The target is ABC1519, a UPF0342 family protein from Shouchella clausii.

Target sequence: MSNAYDKAHELKEALAETQEFKSLYDLHRQIDADDIAKKMLENFRKLQLDLQQKQMQGVQISEEEAQQAQQQFELVSQHELISKLMDAEQRLSVIITDLNKIITEPLERIYGEPPQEQ

The site is mostly helical, with some adjoining loop residues, and the binder is a 125-residue nanobody.

Starting design: EVQLVESGGGLVQPGGSLRLSCAASGFTIRDNFMSWVRQAPGKGLEWIGRIDLIGTTDYNPSLKSLVTISRDNSKNTLYLQMNSLRAEDTATYYCAKDAAFLRGGEIIVNGFAYWGQGTTVTVSS

The two are predicted to dock like this:
């Protein structure tokens, strides 16, 4: 009988070997070595977290907040290292989502498939 | 480049229903978190809800019973179904390609990366 935790550790090792993970790791190292880029990313991450919390609570954001968010997103999107990091995070997010679907697939036999669009 | 074009807005009577569309180009909606956001005249931006990568939806608690988000991946189109509309639902409605990042293995998502031009819904007698 396979131990699910042993298999999960094998999955962890496989995830660490993906190009998406390796790219993210390397880009973080490069950004950490660049004080300006590091500060830009830190500021952007704080903004992203604040906005997510407001969305989860149903709190409106002002036009000024929205404009500031758009300006920060544009700024980080133009930065070579940060934009590559954002691409790597997006690709890795797809992988994590796919893996979670695979892991939870047996539960669909009990609870049914999540709602999906036609 | 990323483009989002909302459509389907217009004048509707109180109690009515309306389905908004968002045509996406430059990316695949199947591979992205997508949101609907609205802005009533003179008000801030109100997040309506999100559909995730596997089709699961999450909604603003105050709007949950009034709206349904769906998508058609073959048409690369996002939809917002609104029912039992009231004057307070008068707003410009935007679809958004959400920004996502990772924090300790958790995916953090917000709806302020890329927006469309919006489509206006007016609920009036």
């Amino acid at each position: 009988m396979s131990n699910a935790y042993d298999k999960a550790h094998e999955l962890k090792e496989a995830l660490a070997e993906t190009q998406e993970f390796k790219s993210l790791y390397d880009l973080h190292r490069q950004i950490d070595a660049d004080d300006i880029a590091k500060k830009m990313l830190e500021n952007f991450r704080k903004l992203q977290l604040d906005l997510q919390q407001k969305q989860m609570q149903g709190v409106q954001i002002s036009e000024e907040e929205a404009q500031q968010a758009q300006q920060q997103f544009e700024l980080v999107s133009q930065h070579e290292l940060i934009s590559k990091l954002m691409d790597a995070e997006q690709r890795l997010s797809v992988i994590i989502t796919d893996l979670n679907k695979i892991i939870t697939e047996p539960l669909e036999r009990i609870y049914g498939e999540p709602p999906q669009e036609q | 480049e990323v483009q989002l074009v909302e459509s389907g807005g217009g004048l509707v009577q109180p109690g009515g229903s309306l389905r908004l569309s968002c045509a996406a180009s430059g990316f695949t909606i199947r591979d992205n978190f997508m949101s609907w956001v609205r802005q009533a005249p003179g008000k801030g931006l109100e997040w309506i809800g999100r559909i995730d990568l596997i089709g699961t939806t999450d909604y603003n608690p105050s709007l949950k019973s009034l709206v349904t988000i769906s998508r058609d991946n073959s048409k690369n189109t996002l939809y917002l179904q609104m029912n039992s509309l009231r004057a307070e639902d008068t707003a410009t409605y935007y679809c958004a390609k959400d920004a996502a990042f990772l924090r300790g293995g958790e995916i953090i998502v917000n709806g302020f990366a890329y927006w469309g031009q919006g489509t206006t819904v007016t609920v009036s007698s």

On the target, one stretch runs from Phe44 to Gln55, mixing hydrophobic side chains with glutamines and Arg45, with Phe73 nearby. Another runs from Glu89 to Lys101. The nanobody's CDR3 reaches both, CDR1 and CDR2 meet the second, and the framework lies against the target loop at Gln60 and Ile61. Numbering is sequential along each chain and follows no antibody scheme.

Every structure here, and every gain, loss or lack of change, is a computed estimate rather than a measurement. Each design is built on the best so far, called the reference, and compared with it.

The first design changes Ala100 to Phe and Arg103 to Leu in CDR3. Ala100 only grazes target Glu89 and Gln90, while Arg103 rests on target Leu49. Predicted binding is essentially unchanged, so the starting design remains the reference. Phe100 packs against Gln90, and Leu103 keeps the Leu49 contact, which suggests that this contact needs only a stretch of hydrocarbon, with or without a charge.

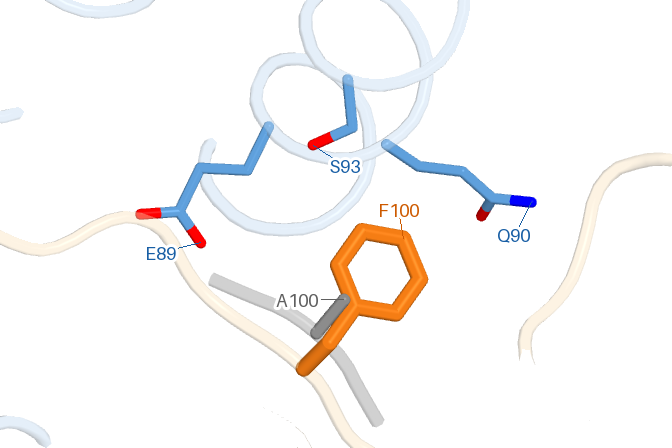
Ala100 to Phe, with the old side chain in gray, the new one in orange, and target Glu89, Gln90 and Ser93 in blue. The close-ups each come from a single predicted structure, whose polar contacts are dashed; the discussion ignores those that don't recur across predictions.

Further along CDR3, Asn110 to Gly is paired with Gly111 to Val. Asn110 lies against target Leu51, and Gly111 hardly reaches target Gln55. The pair is predicted to strengthen binding and becomes the reference. The Gly110 backbone now hydrogen-bonds to Gln55, and Val111 sits among target Phe44, Leu47, Gln48 and Phe73. Covering this largely hydrophobic patch is a plausible source of the gain, and glycine may let the loop bend to reach it, but neither substitution is tested alone.

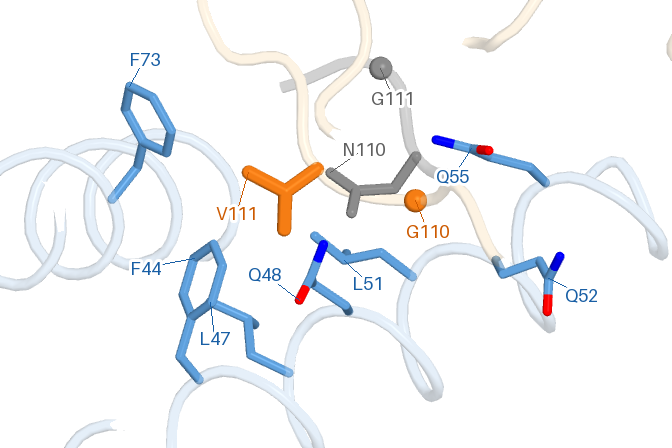
Asn110 to Gly and Gly111 to Val near target Phe44, Leu47, Gln55 and Phe73, with the old binder overlaid on the new pose.

Next, Ile54 to Leu in CDR2 accompanies Ala100 to Phe. Ile54 touches target Thr97 and Lys101, and Ala100 has only marginal contact with target Glu89 and Gln90. Binding is predicted to strengthen, and both substitutions are carried forward. Leu54 keeps the same partners, while Phe100 meets target Gln90 and Ser93. Leucine branches further from the backbone than isoleucine and may fit better against the threonine methyl and lysine's carbon chain, although this design alone cannot assign the credit.

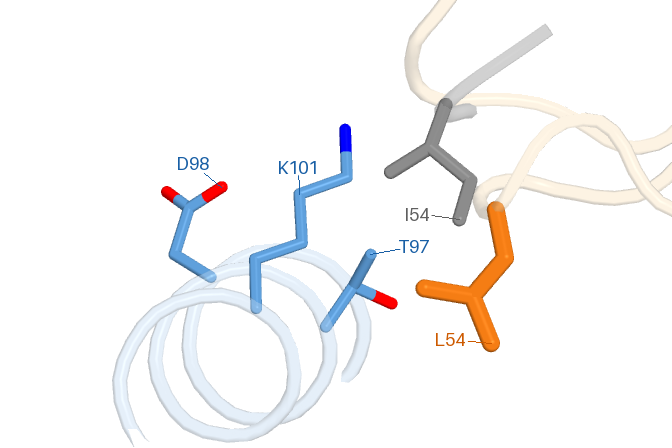
Ile54 to Leu beside target Thr97, Asp98 and Lys101.

Phe100 to Tyr is then combined with Gly110 to Leu. In the reference, Phe100 packs against target Gln90 and Ser93, and the Gly110 backbone hydrogen-bonds to target Gln48 and Gln55. This design is predicted to weaken binding greatly and is set aside. Tyr100 retains the packing and adds a hydrogen bond to the Gln90 backbone. Leu110 touches target Phe44 and Gln48 but loses the backbone bonds that glycine made. A bulky residue at 110 probably disturbs the loop's close approach, though the tyrosine may share the blame.

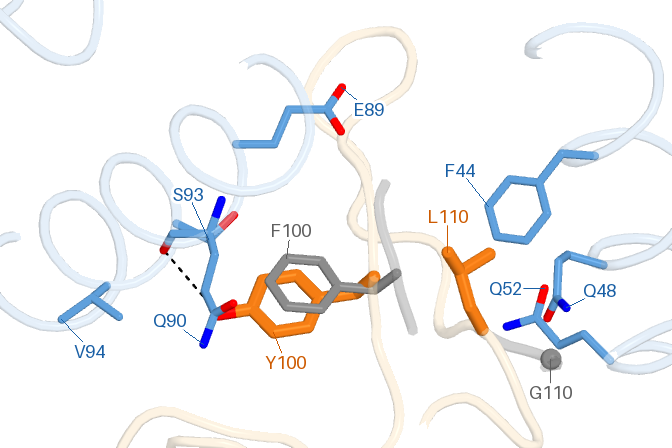
Phe100 to Tyr and Gly110 to Leu, with target Phe44, Gln48, Gln90 and Ser93.

Another CDR3 design makes Val109 to Ser and Ala113 to Gly. Val109 skims target Gln48, Gln52 and Gln55. Ala113 touches target Phe73 and bonds through its backbone to target Gln70. The prediction is neutral, and the reference stands. Ser109 remains peripheral, and Gly113 keeps the Gln70 bond while giving up Phe73. Neither original side chain appears essential, unless their effects cancel.

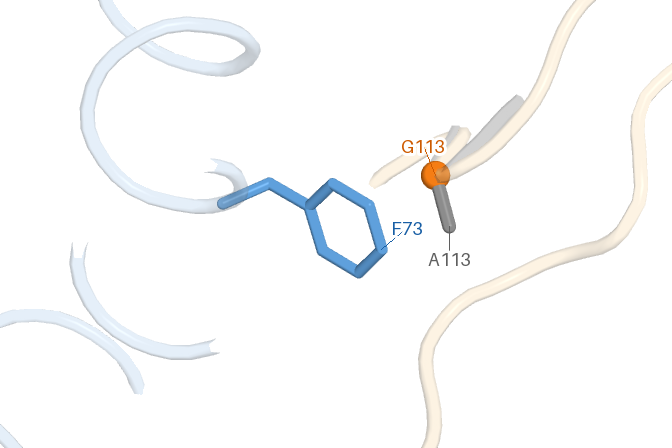
Ala113 to Gly next to target Phe73.

Leu54 to Ala shortens the CDR2 side chain that lies on target Thr97 and Lys101. It is predicted to weaken binding slightly, so leucine stays. Ala54 scarcely reaches either residue, consistent with a modest contribution from nonpolar packing here.

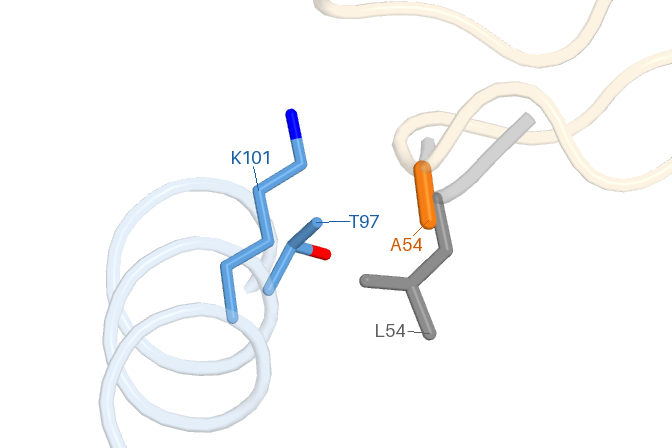
Leu54 to Ala, with target Thr97 and Lys101.

Asp31 to Asn in CDR1 comes together with Ala113 to Gly. Asp31 packs against target Val94 and makes a backbone hydrogen bond to target Gln90, while Ala113 contacts target Gln70 and Phe73. Computed binding stays about level, and neither substitution is kept. Asn31 reproduces the aspartate's contacts, which seem not to depend on its charge. Gly113 again loses the Phe73 contact without evident cost.

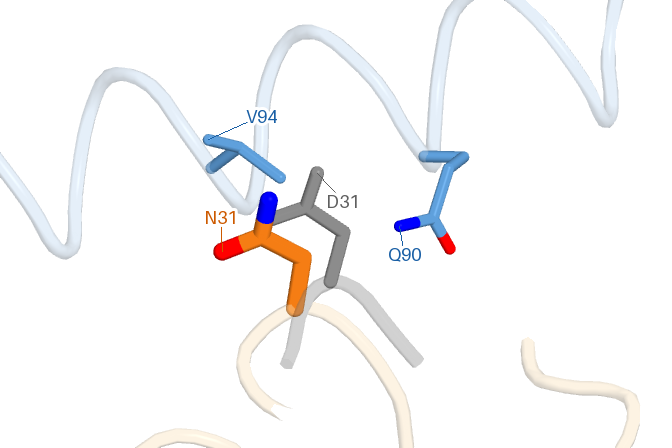
Asp31 to Asn beside target Gln90 and Val94.

Val109 to Ala trims a CDR3 residue that only brushes target Gln48, Gln52 and Gln55. A slight strengthening of binding is predicted, and this becomes the reference. Ala109 also makes little contact, and binder residues 110 and 111 lose their backbone bonds to Gln48. The contacts do not explain the gain.

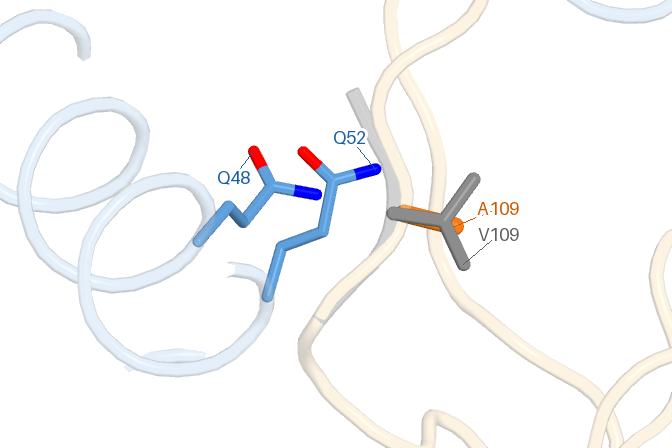
Val109 to Ala near target Gln48 and Gln52.

Phe100 to Ala removes the ring that rests on target Gln90 and Ser93, restoring the starting residue. The substitution is predicted to strengthen binding slightly and is carried forward. Ala100 has no lasting contact with the target, but its neighbors adjust: binder Phe101 meets target Glu89, and binder Leu102 packs against Ser93 and bonds to it through the backbone. A small residue may leave the loop room to settle. The result also points to Leu54 as the useful half of the earlier pairing with Phe100, although the background now differs at 109.

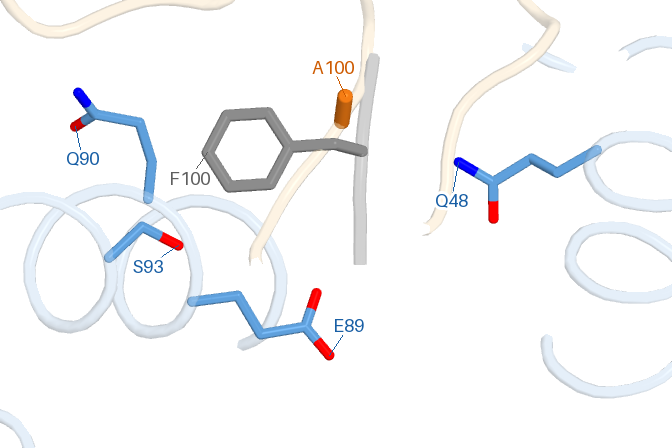
Phe100 to Ala, with target Gln48, Glu89, Gln90 and Ser93.

Ala99 to His and Ile108 to Ala follow, both in CDR3. Ala99 touches target Phe73 and has a backbone hydrogen bond to target Gln48, while Ile108 lies across Gln48 and target Leu49. Binding is predicted to weaken, and the reference is retained. The nanobody shifts on the target. His99 contacts target Phe44, Gln48, Phe73 and Met86 but lacks the backbone bond, and Ala108 merely grazes target Gln52. Crowding at 99, lost hydrophobic packing at 108, or both could be responsible.

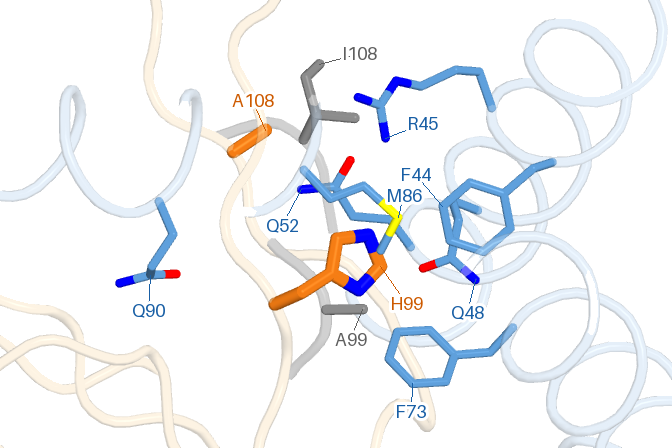
Ala99 to His and Ile108 to Ala among target Phe44, Gln48, Gln52, Phe73 and Met86.

The next design joins Phe101 to Leu with Ala113 to Gly. Phe101, in CDR3, packs against target Arg45 and Glu89, and Ala113 against target Phe73. The predicted weakening of binding is large, and the design is dropped. Leu101 touches Arg45 and target Gln48 but leaves Glu89, and Gly113 makes a backbone bond to target Gln70. The binder moves, losing framework contacts with target Met56 and Gln60. Since Gly113 appears in earlier neutral designs, Leu101 is the likelier cause. A flat ring may lie along the arginine and glutamate side chains in a way that branched leucine cannot.

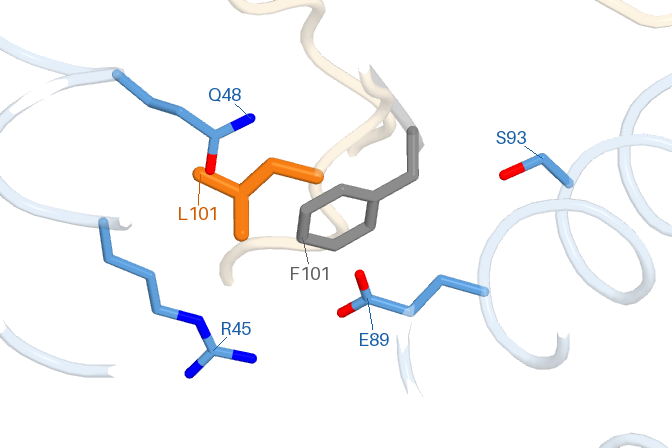
Phe101 to Leu, with target Arg45, Gln48, Glu89 and Ser93.

In CDR1, Asn32 to Val replaces a residue just within reach of target Gln90. No appreciable change in binding is predicted, so asparagine remains. Val32 packs against Gln90, but binder Asp31 loses its backbone bond to that glutamine, which may offset any benefit.

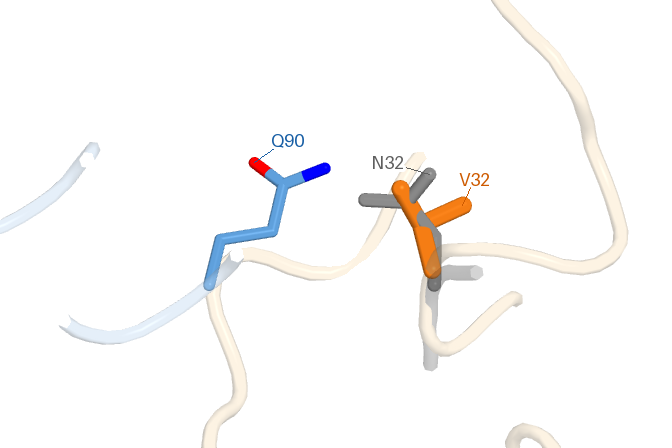
Asn32 to Val beside target Gln90.

Asn32 to Glu puts a negative charge at the same lightly engaged position by target Gln90. The predicted effect is again neutral, and the reference is unchanged. Glu32 also packs against Gln90. With amide, nonpolar and acidic side chains faring alike, this position seems to contribute little.

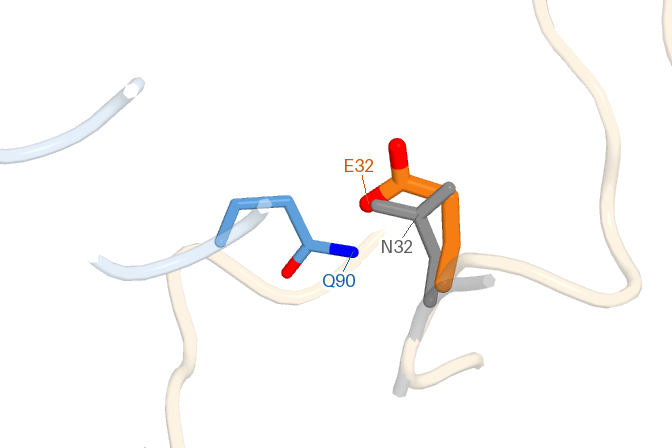
Asn32 to Glu beside target Gln90.

Phe101 to Lys exchanges the ring that contacts target Arg45 and Glu89 for a flexible, positively charged chain. It is predicted to weaken binding sharply, and phenylalanine stays. Lys101 still touches Glu89 but brings its charge close to that of Arg45. Repulsion probably contributes, yet the design with uncharged leucine also fares badly, so loss of the aromatic ring is the explanation that fits both.

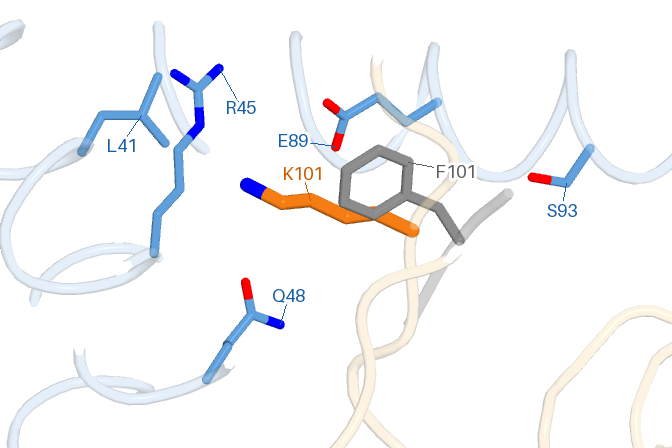
Phe101 to Lys among target Leu41, Arg45, Gln48, Glu89 and Ser93.

The best design overall is the reference left by Phe100 to Ala. It differs from the start by Ile54 to Leu, Val109 to Ala, Asn110 to Gly and Gly111 to Val. It is predicted to bind far more strongly than the start, and its interface is modelled with confidence.

Final design: EVQLVESGGGLVQPGGSLRLSCAASGFTIRDNFMSWVRQAPGKGLEWIGRIDLLGTTDYNPSLKSLVTISRDNSKNTLYLQMNSLRAEDTATYYCAKDAAFLRGGEIIAGVFAYWGQGTTVTVSS

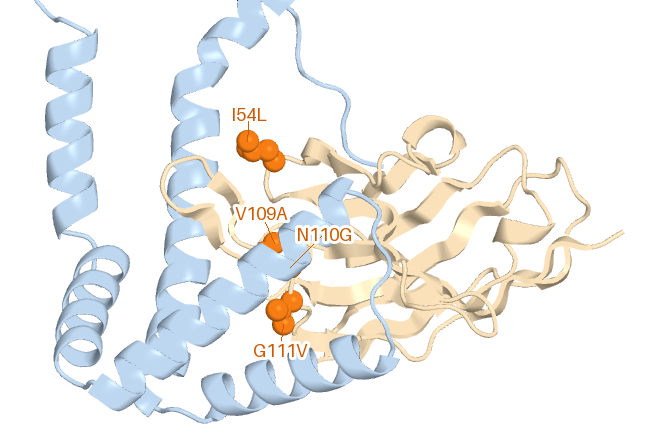
The whole final complex, with the target in pale blue, the binder in pale orange, and side chains that differ from the start as orange spheres.

Against this target, the predictions favor a CDR3 that places a few hydrophobic side chains between small residues. They favor phenylalanine at 101 against target Arg45 and Glu89, and glycine at 110 paired with valine at 111, so that the backbone reaches target Gln55 and the valine covers target Phe44, Leu47 and Phe73. Alanine is slightly preferred at 100 and 109. Ala99 and Ile108 are worth keeping, though they are only tested together. In CDR2, leucine at 54 appears to suit target Thr97 and Lys101. The framework contacts of binder Leu45 and Trp47 with target Ile61 and Gln55 are present in both the starting and best designs, but those positions are never varied.

Binder positions 31, 32, 103 and 113 appear to tolerate the substitutions tried. The predictions disfavor losing the ring at 101 or placing a positive charge there, and more mildly, shortening 54 to alanine. Paired substitutions also argue against adding bulk at 99 or 110 and against trimming 108.